Designing a minibinder against the RNA methyltransferase RumA

Target, 23S rRNA (uracil-5-)-methyltransferase RumA from Thermodesulfobacteriota, possibly a single domain: MHVGEKSCSLSWSGGCFSQVNPGQNEQLIRLVCDLAGALSRDLSGKTVLDLYCGMGNFSIPLGLCGGTVTGIEGNRESIRWAEKNAQQTGILARFLVADVRAALKQLVNQGEKVDCILLDPPRSGVGKDIILLSRLEPEKIIYVSCDPATLARDLNLLRPHGYVVTQVVPVDMFPQTSHVESVVLLERG

Starting binder, 65 residues: MIRIRLDGKKNPHKGAIVAVEYFALYKKLKEIKLKMEDPEGNPEEVRKEIEEANKKFEEIIKLAQ

This is the structural model for those sequences.
Amino acid sequence: MHVGEKSCSLSWSGGCFSQVNPGQNEQLIRLVCDLAGALSRDLSGKTVLDLYCGMGNFSIPLGLCGGTVTGIEGNRESIRWAEKNAQQTGILARFLVADVRAALKQLVNQGEKVDCILLDPPRSGVGKDIILLSRLEPEKIIYVSCDPATLARDLNLLRPHGYVVTQVVPVDMFPQTSHVESVVLLERG
Amino acid sequence: MIRIRLDGKKNPHKGAIVAVEYFALYKKLKEIKLKMEDPEGNPEEVRKEIEEANKKFEEIIKLAQ
Repeated sequence: MHVGEKSCSLSWSGGCFSQVNPGQNEQLIRLVCDLAGALSRDLSGKTVLDLYCGMGNFSIPLGLCGGTVTGIEGNRESIRWAEKNAQQTGILARFLVADVRAALKQLVNQGEKVDCILLDPPRSGVGKDIILLSRLEPEKIIYVSCDPATLARDLNLLRPHGYVVTQVVPVDMFPQTSHVESVVLLERG
Repeated sequence: MIRIRLDGKKNPHKGAIVAVEYFALYKKLKEIKLKMEDPEGNPEEVRKEIEEANKKFEEIIKLAQ
């Protein structure tokens, strides 16, 4: 199976793509769930949009915490696995094979609103289309980033639209490398 | 790992700056840790890098306030 886009960018050195360390991935998942509000028992009744969801690494735990999850990913094989994994857990989730930008435009045009957006984009980030997230009016945006330059650009694009950074948490997903992920919480200002 | 909390309403333009600076600092701390574990490493160089990292962390915290 092709390793996900984020793993490839973080593990340029090769051979390290095979698996994310389960302990480090669990810590990242727990952090994301905490930032989404799940540790205070309140994803029941909350809608969650998981952009670049891959095989459901965050979608599935968020659904287990009670969230109603929509996952969007461009890679068809990743979505096939996300659906299989979700079926085995019994969560209520839907997964869409789509270009993330196109799917965002469609959701905005349909007047969709969500409570929480999680995004884990490739190294290139989102760019100007990240502004579309504000049109969905989430209370929280959780941005998982592997690239400080595209992170800064994307955060600055969201700021005029009412989303401000309230938490910054670096995460050591790959102890054998110098690469770091940063998880950023944005809230409506 | 220390979570940095910000009052984004007071200084909304500082959030991206803090995020980038802390990202860079954490990468530097990982490099220092590898140097500390290197038997061929230079302890004086590592000590100076730790001092610089602590000063940078204080600057980032101050910026976040």

The site combines a target strand running from Val164 to Val171, a neighbouring helix bearing Pro148, Leu151, Leu155 and Arg159, and a loop from Asp172 to Val180. The starting binder pairs a short strand with the target's strand and lays its first helix across the site.

All structures and outcomes here are computed, and none has been confirmed by experiment. Each variant is made from the working design, the best binder so far, and compared with it.

What happens to predicted affinity when Pro12Ala is introduced into the binder?

Result: It falls. Pro12, in the binder's first helix, only grazes target Arg159 and Val164, yet with alanine the complex cannot be modelled confidently. Such faint contacts explain little; proline's rigid ring may help shape the start of the helix.

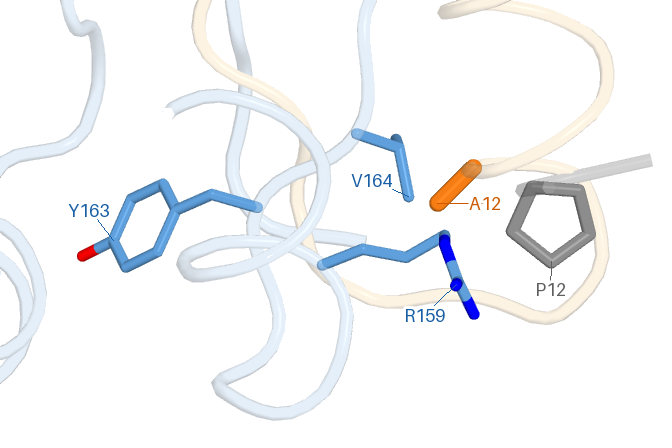
Pro12Ala, laid onto the earlier pose near target Arg159, Tyr163 and Val164, with the old side chain gray, the new one orange and target residues blue. Throughout, dashed lines are the polar contacts of just the one model drawn; the text counts only contacts that most of the models share.

What's the likely effect of Ala19Val?

Result: Likely no real change in binding. In the binder's helix, Ala19 rests on target Val168, and valine also reaches Leu151 and Leu155. Other contacts shuffle, with binder Ala16 trading target Leu155 for Ala152 and binder Val20 leaving target Pro148, which may cancel the gain. Alanine stays.

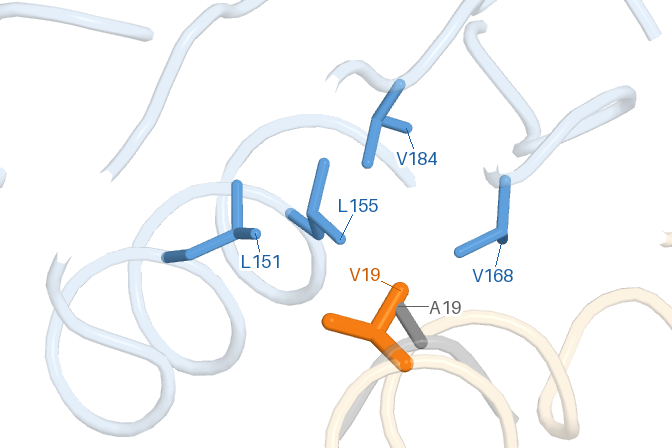
Ala19Val with target Leu151, Leu155, Val168 and Val184.

Rank Ile4Val against the working design: which is predicted to bind more strongly?

Result: Neither; they look equivalent. Position 4 lies in the binder's strand and hydrogen-bonds to target Val168, backbone to backbone. Valine keeps that bond and shares isoleucine's strand-friendly branching at the beta carbon. Ile4 remains.

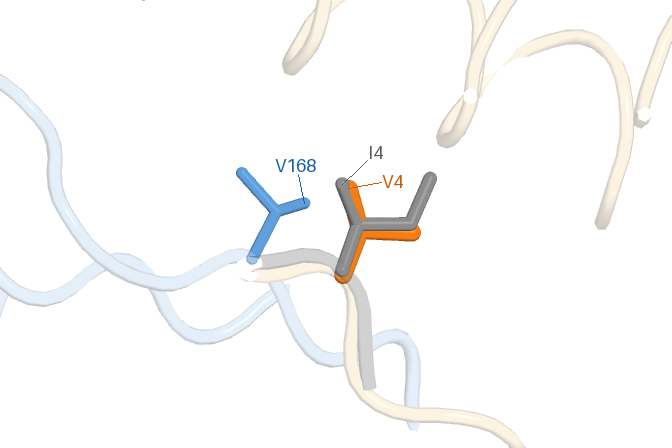
Ile4Val beside target Val168.

Does Gly8Phe make the binder weaker in the prediction?

Result: Yes, weaker. Gly8 sits in the loop after the binder's strand, just brushing target Val164 and Val165. With phenylalanine, no reliable bound arrangement emerges. The loop may need glycine's backbone freedom, or may lack room for a ring.

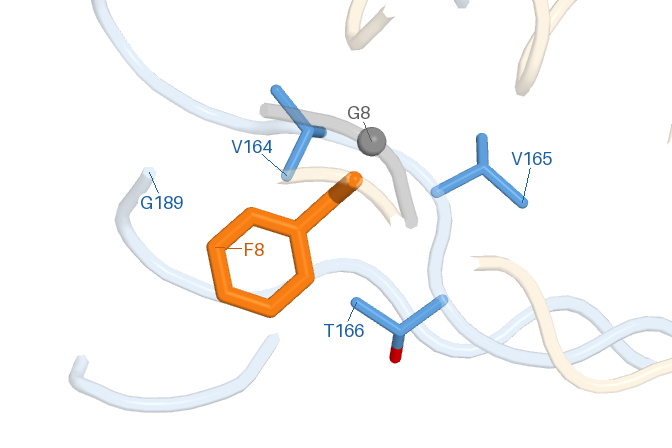
Gly8Phe with target Val164, Val165, Thr166 and Gly189.

How is the Leu6Asn variant expected to fare against the working design?

Result: It fares worse. Leu6, in the binder's strand, lies against target Thr166 and shares a backbone hydrogen bond with it. Asparagine leaves the binder's placement uncertain. It is polar and a poorer strand former, so it plausibly weakens both packing and pairing.

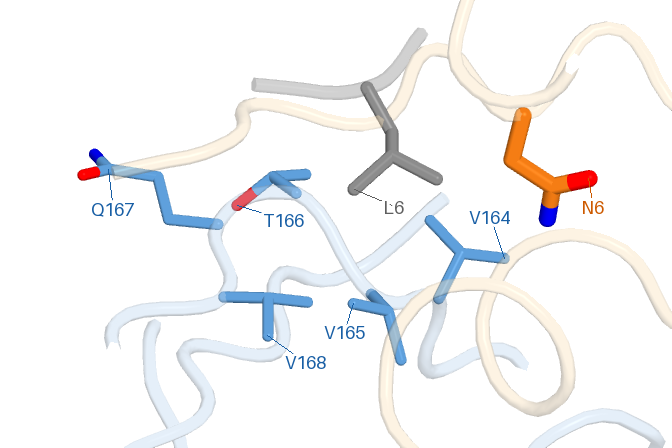
Leu6Asn, laid onto the earlier pose along target Val164 to Val168.

What happens to computed affinity when Ala24Glu is introduced?

Result: It rises. Ala24, in the binder's helix, has no consistent contact with the target, and glutamate reaches Pro148 only faintly. No salt bridge to the target appears, so the contacts leave the gain unexplained. Glu24 joins the working design.

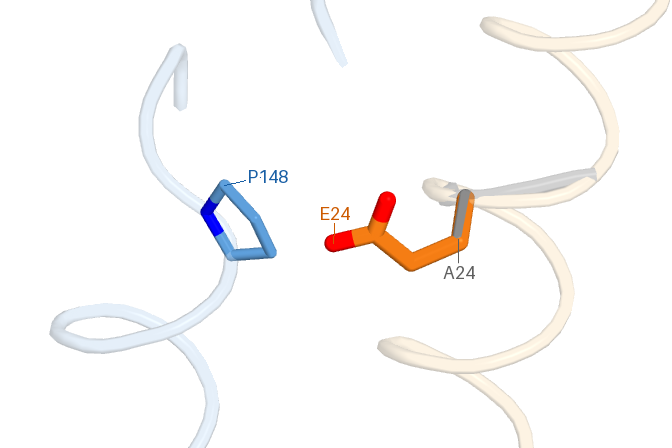
Ala24Glu near target Pro148.

What's the likely effect of Leu6Phe?

Result: Likely a loss in binding. Leucine packs and pairs with target Thr166, whereas the phenylalanine variant yields no trustworthy model of the complex. Given the asparagine outcome too, this strand position seems to need leucine's size and shape as well as a nonpolar side chain.

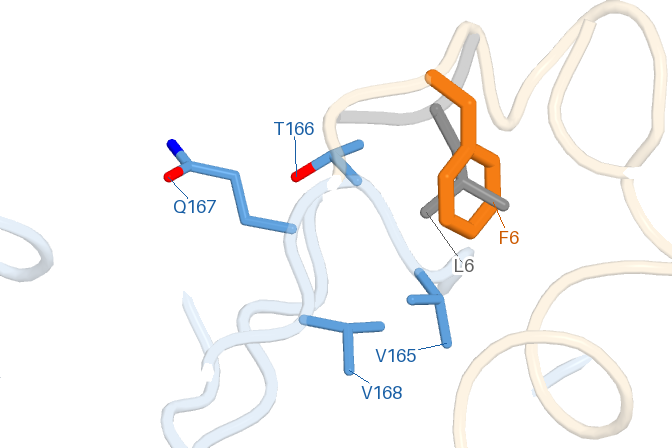
Leu6Phe with target Val165, Thr166, Gln167 and Val168.

Rank Tyr22Ile against the working design: which is modelled as binding more strongly?

Result: Neither; they look alike. From the binder's helix, both side chains cover target Val168 and Pro170, so this nonpolar patch apparently needs neither ring nor hydroxyl. Elsewhere, binder Ile2 and Leu6 gain contacts while Val20 and Lys30 each lose one. Tyr22 stays.

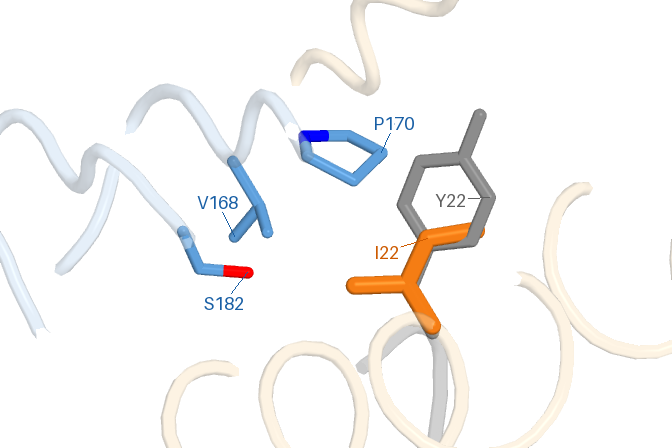
Tyr22Ile with target Val168, Pro170 and Ser182.

Does Lys30Ile weaken predicted binding?

Result: No, it is about unchanged. Lys30, further along the binder's helix, forms a salt bridge with target Asp172 and hydrogen bonds to the backbone of Phe174, Thr177 and His179. Isoleucine loses all of these but still packs against Asp172 and Ser178. Perhaps the bonds do little more than repay the cost of taking lysine's charge out of water. Lysine is retained.

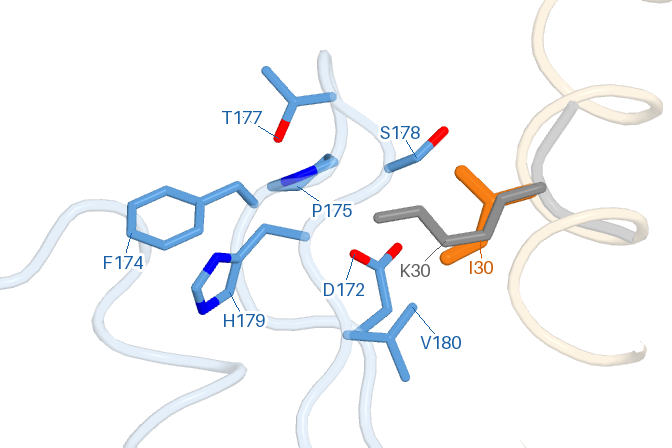
Lys30Ile at the target loop, including Asp172, Phe174, Thr177, Ser178 and His179.

How is the Tyr22Trp variant expected to fare?

Result: It fares about equally. The larger ring meets the same target residues, Val168 and Pro170, and binder Met1 picks up a contact with target Gln27. Extra bulk finds no new partner at position 22, so tyrosine stays.

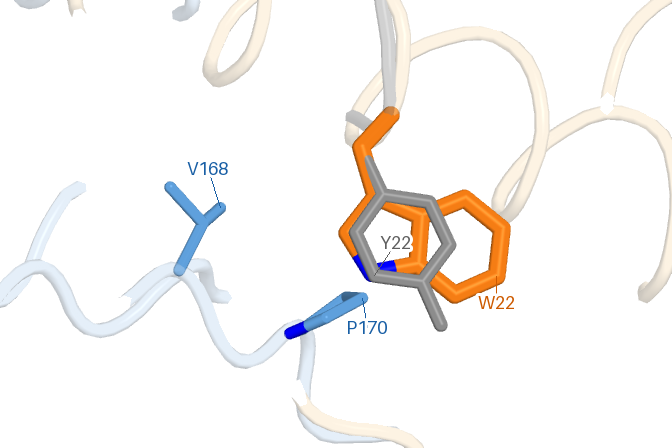
Tyr22Trp with target Val168 and Pro170.

What happens to predicted affinity when Lys30Leu is introduced?

Result: It holds steady. Like isoleucine, leucine gives up lysine's salt bridge and hydrogen bonds while staying against target Asp172 and Ser178. Aliphatic packing seems an adequate substitute at this loop, though no improvement, and Lys30 remains.

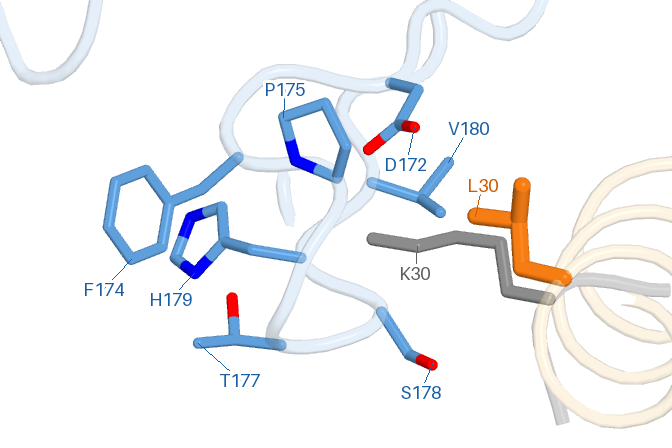
Lys30Leu at the target loop, including Asp172, Thr177, Ser178 and Val180.

What's the likely effect of Tyr26Phe?

Result: Likely a gain in binding. Tyr26, in the binder's helix, lies on target Pro170, Asp172 and Val180. Phenylalanine keeps these and adds Val171, although binder His13 loses touch with target Arg159. The hydroxyl makes no hydrogen bond to the target, so removing it may let the ring settle more closely on a largely nonpolar surface. Phe26 is carried forward alongside Glu24.

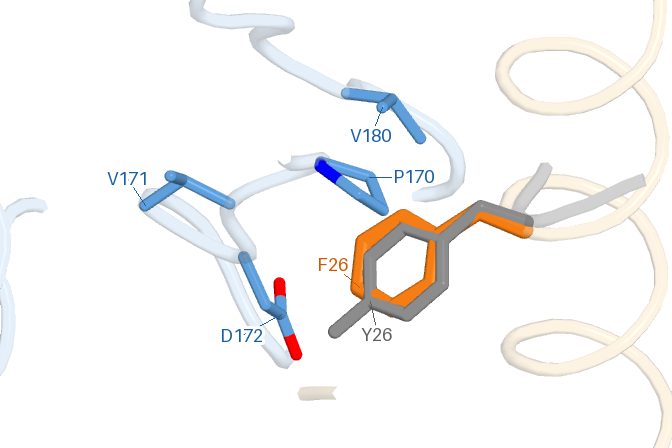
Tyr26Phe with target Pro170, Val171, Asp172 and Val180.

Rank Ala19Thr against the working design: which is expected to bind more strongly?

Result: The working design. Threonine extends alanine's contact with target Val168 to Leu151 and Leu155, as valine does, while binder Tyr22 loses Val168. Since the similarly shaped valine is tolerated in an earlier design, the probable trouble is a polar hydroxyl among hydrophobic side chains.

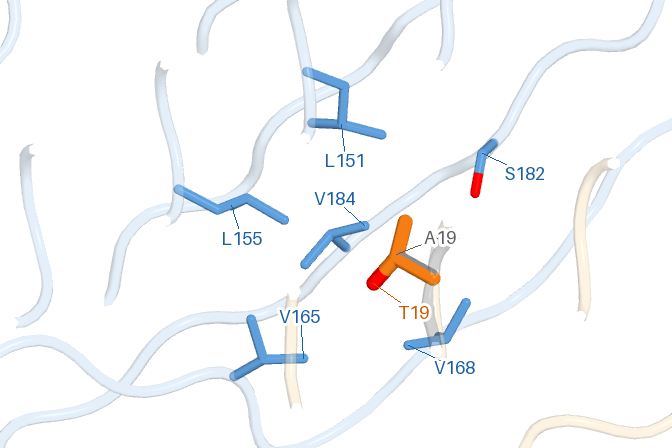
Ala19Thr, with the old binder laid onto the new pose, near target Leu151, Leu155, Val168 and Val184.

Does Leu34Val make the binder weaker in the prediction?

Result: No, binding is essentially unchanged. Neither side chain at this position in the binder's helix keeps a lasting contact with the target, so the swap has little interface to alter. Leu34 stays.

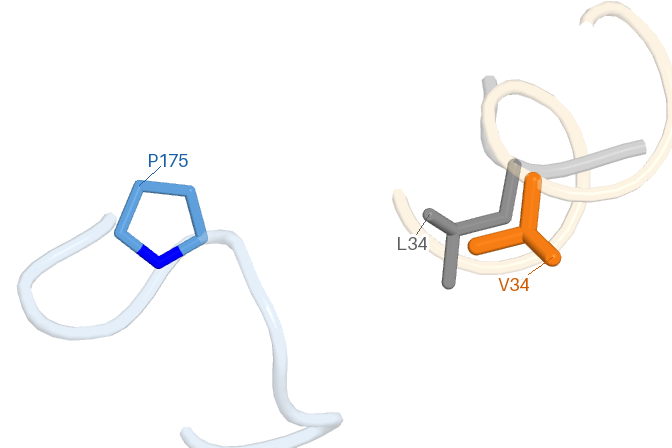
Leu34Val with target Pro175.

How is the Phe23His variant predicted to fare?

Result: It fares better. Phe23, in the middle of the binder's helix, presses against target Cys146, Pro148, Val180 and Ser182. Histidine lets go of Cys146, keeps Pro148 and Val180, and forms a hydrogen bond with Ser182. Binder His13 also regains target Arg159. The smaller, polar ring probably suits this spot because it can pack while giving the serine a partner. His23 enters the working design.

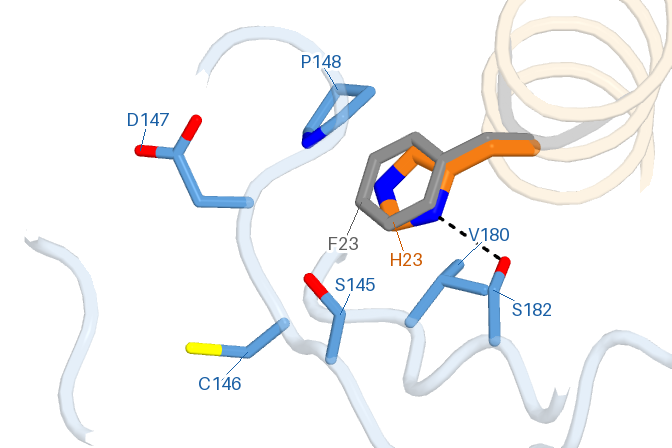
Phe23His with target residues including Cys146, Pro148, Val180 and Ser182.

What happens to modelled affinity when Ile4Leu is introduced?

Result: It falls. The backbone hydrogen bond to target Val168 survives, so the contacts do not account for the loss. Isoleucine and valine both branch at the beta carbon and leucine does not, which suggests that this branching supports the binder's strand.

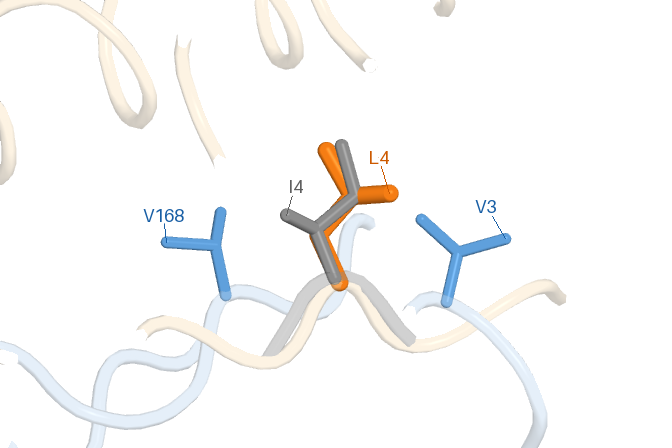
Ile4Leu with target Val3 and Val168.

What's the likely effect of Leu6Phe now that the working design also carries Phe26 and His23?

Result: Likely a large loss in binding. Phenylalanine keeps the backbone bond to target Thr166, but exchanges leucine's packing on that residue for Val165 and Val168. Touching more residues need not mean a better fit, and the bulky ring may strain the way the strands meet. Leu6 stays.

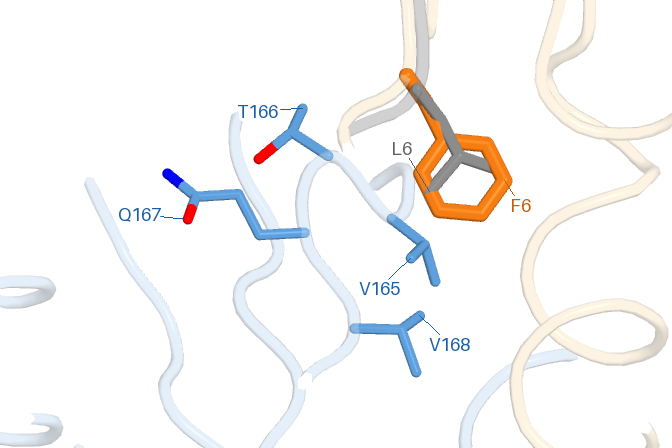
Leu6Phe beside the target strand from Val165 to Val168.

Rank Lys30Arg against the working design: which is predicted to bind more strongly?

Result: The working design. Arginine preserves the salt bridge to target Asp172 and the bond to Thr177's backbone, but loses those to Phe174 and His179. Binder Lys27 also leaves target Ser178, while binder Met1 gains target Pro170. Lost bonds alone are an unlikely cause, since isoleucine and leucine manage without any. Arginine's broad, charged tip may fit the loop poorly, paying for burial without enough partners.

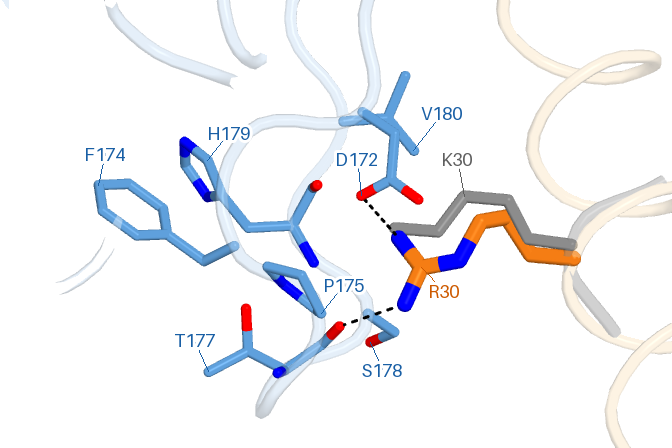
Lys30Arg at the target loop, including Asp172, Phe174, Thr177 and His179.

The best design overall carries Phe23His/Ala24Glu/Tyr26Phe. Its interface is modelled with confidence, and it is predicted to bind far better than the starting binder.

Final binder: MIRIRLDGKKNPHKGAIVAVEYHELFKKLKEIKLKMEDPEGNPEEVRKEIEEANKKFEEIIKLAQ

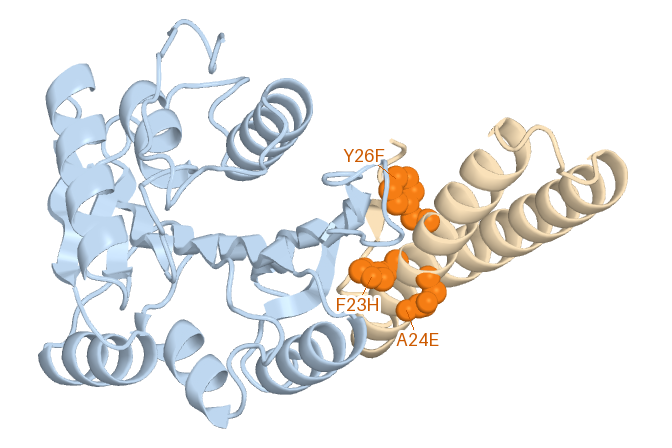
The whole final complex, with the target pale blue, the binder pale orange and the side chains that differ from the start as orange spheres.

What does this target want from a binder?

Along the target's strand, the predictions favor backbone pairing with Val168 and Thr166, supplied by a beta-branched residue at binder position 4 and leucine at 6. They disfavor leucine at 4 and asparagine or, especially, phenylalanine at 6. Just beyond, they favor keeping binder Gly8 and Pro12 over phenylalanine and alanine. Binder Arg3 adds a salt bridge to target Asp34, though its worth is untested.

On the binder's helix, the predictions favor rings matched to their surroundings: histidine at 23, where target Ser182 offers a hydrogen bond, and phenylalanine at 26, over target Pro170, Val171 and Val180. Glutamate at 24 is preferred to alanine for reasons that remain unclear. Position 19, facing target Val168 and the leucines beside it, suits alanine or valine, and threonine is best avoided. Position 22 accepts tyrosine, isoleucine or tryptophan. At the target's Asp172 loop, binder position 30 is predicted to do about equally well with lysine, isoleucine or leucine, and worse with arginine.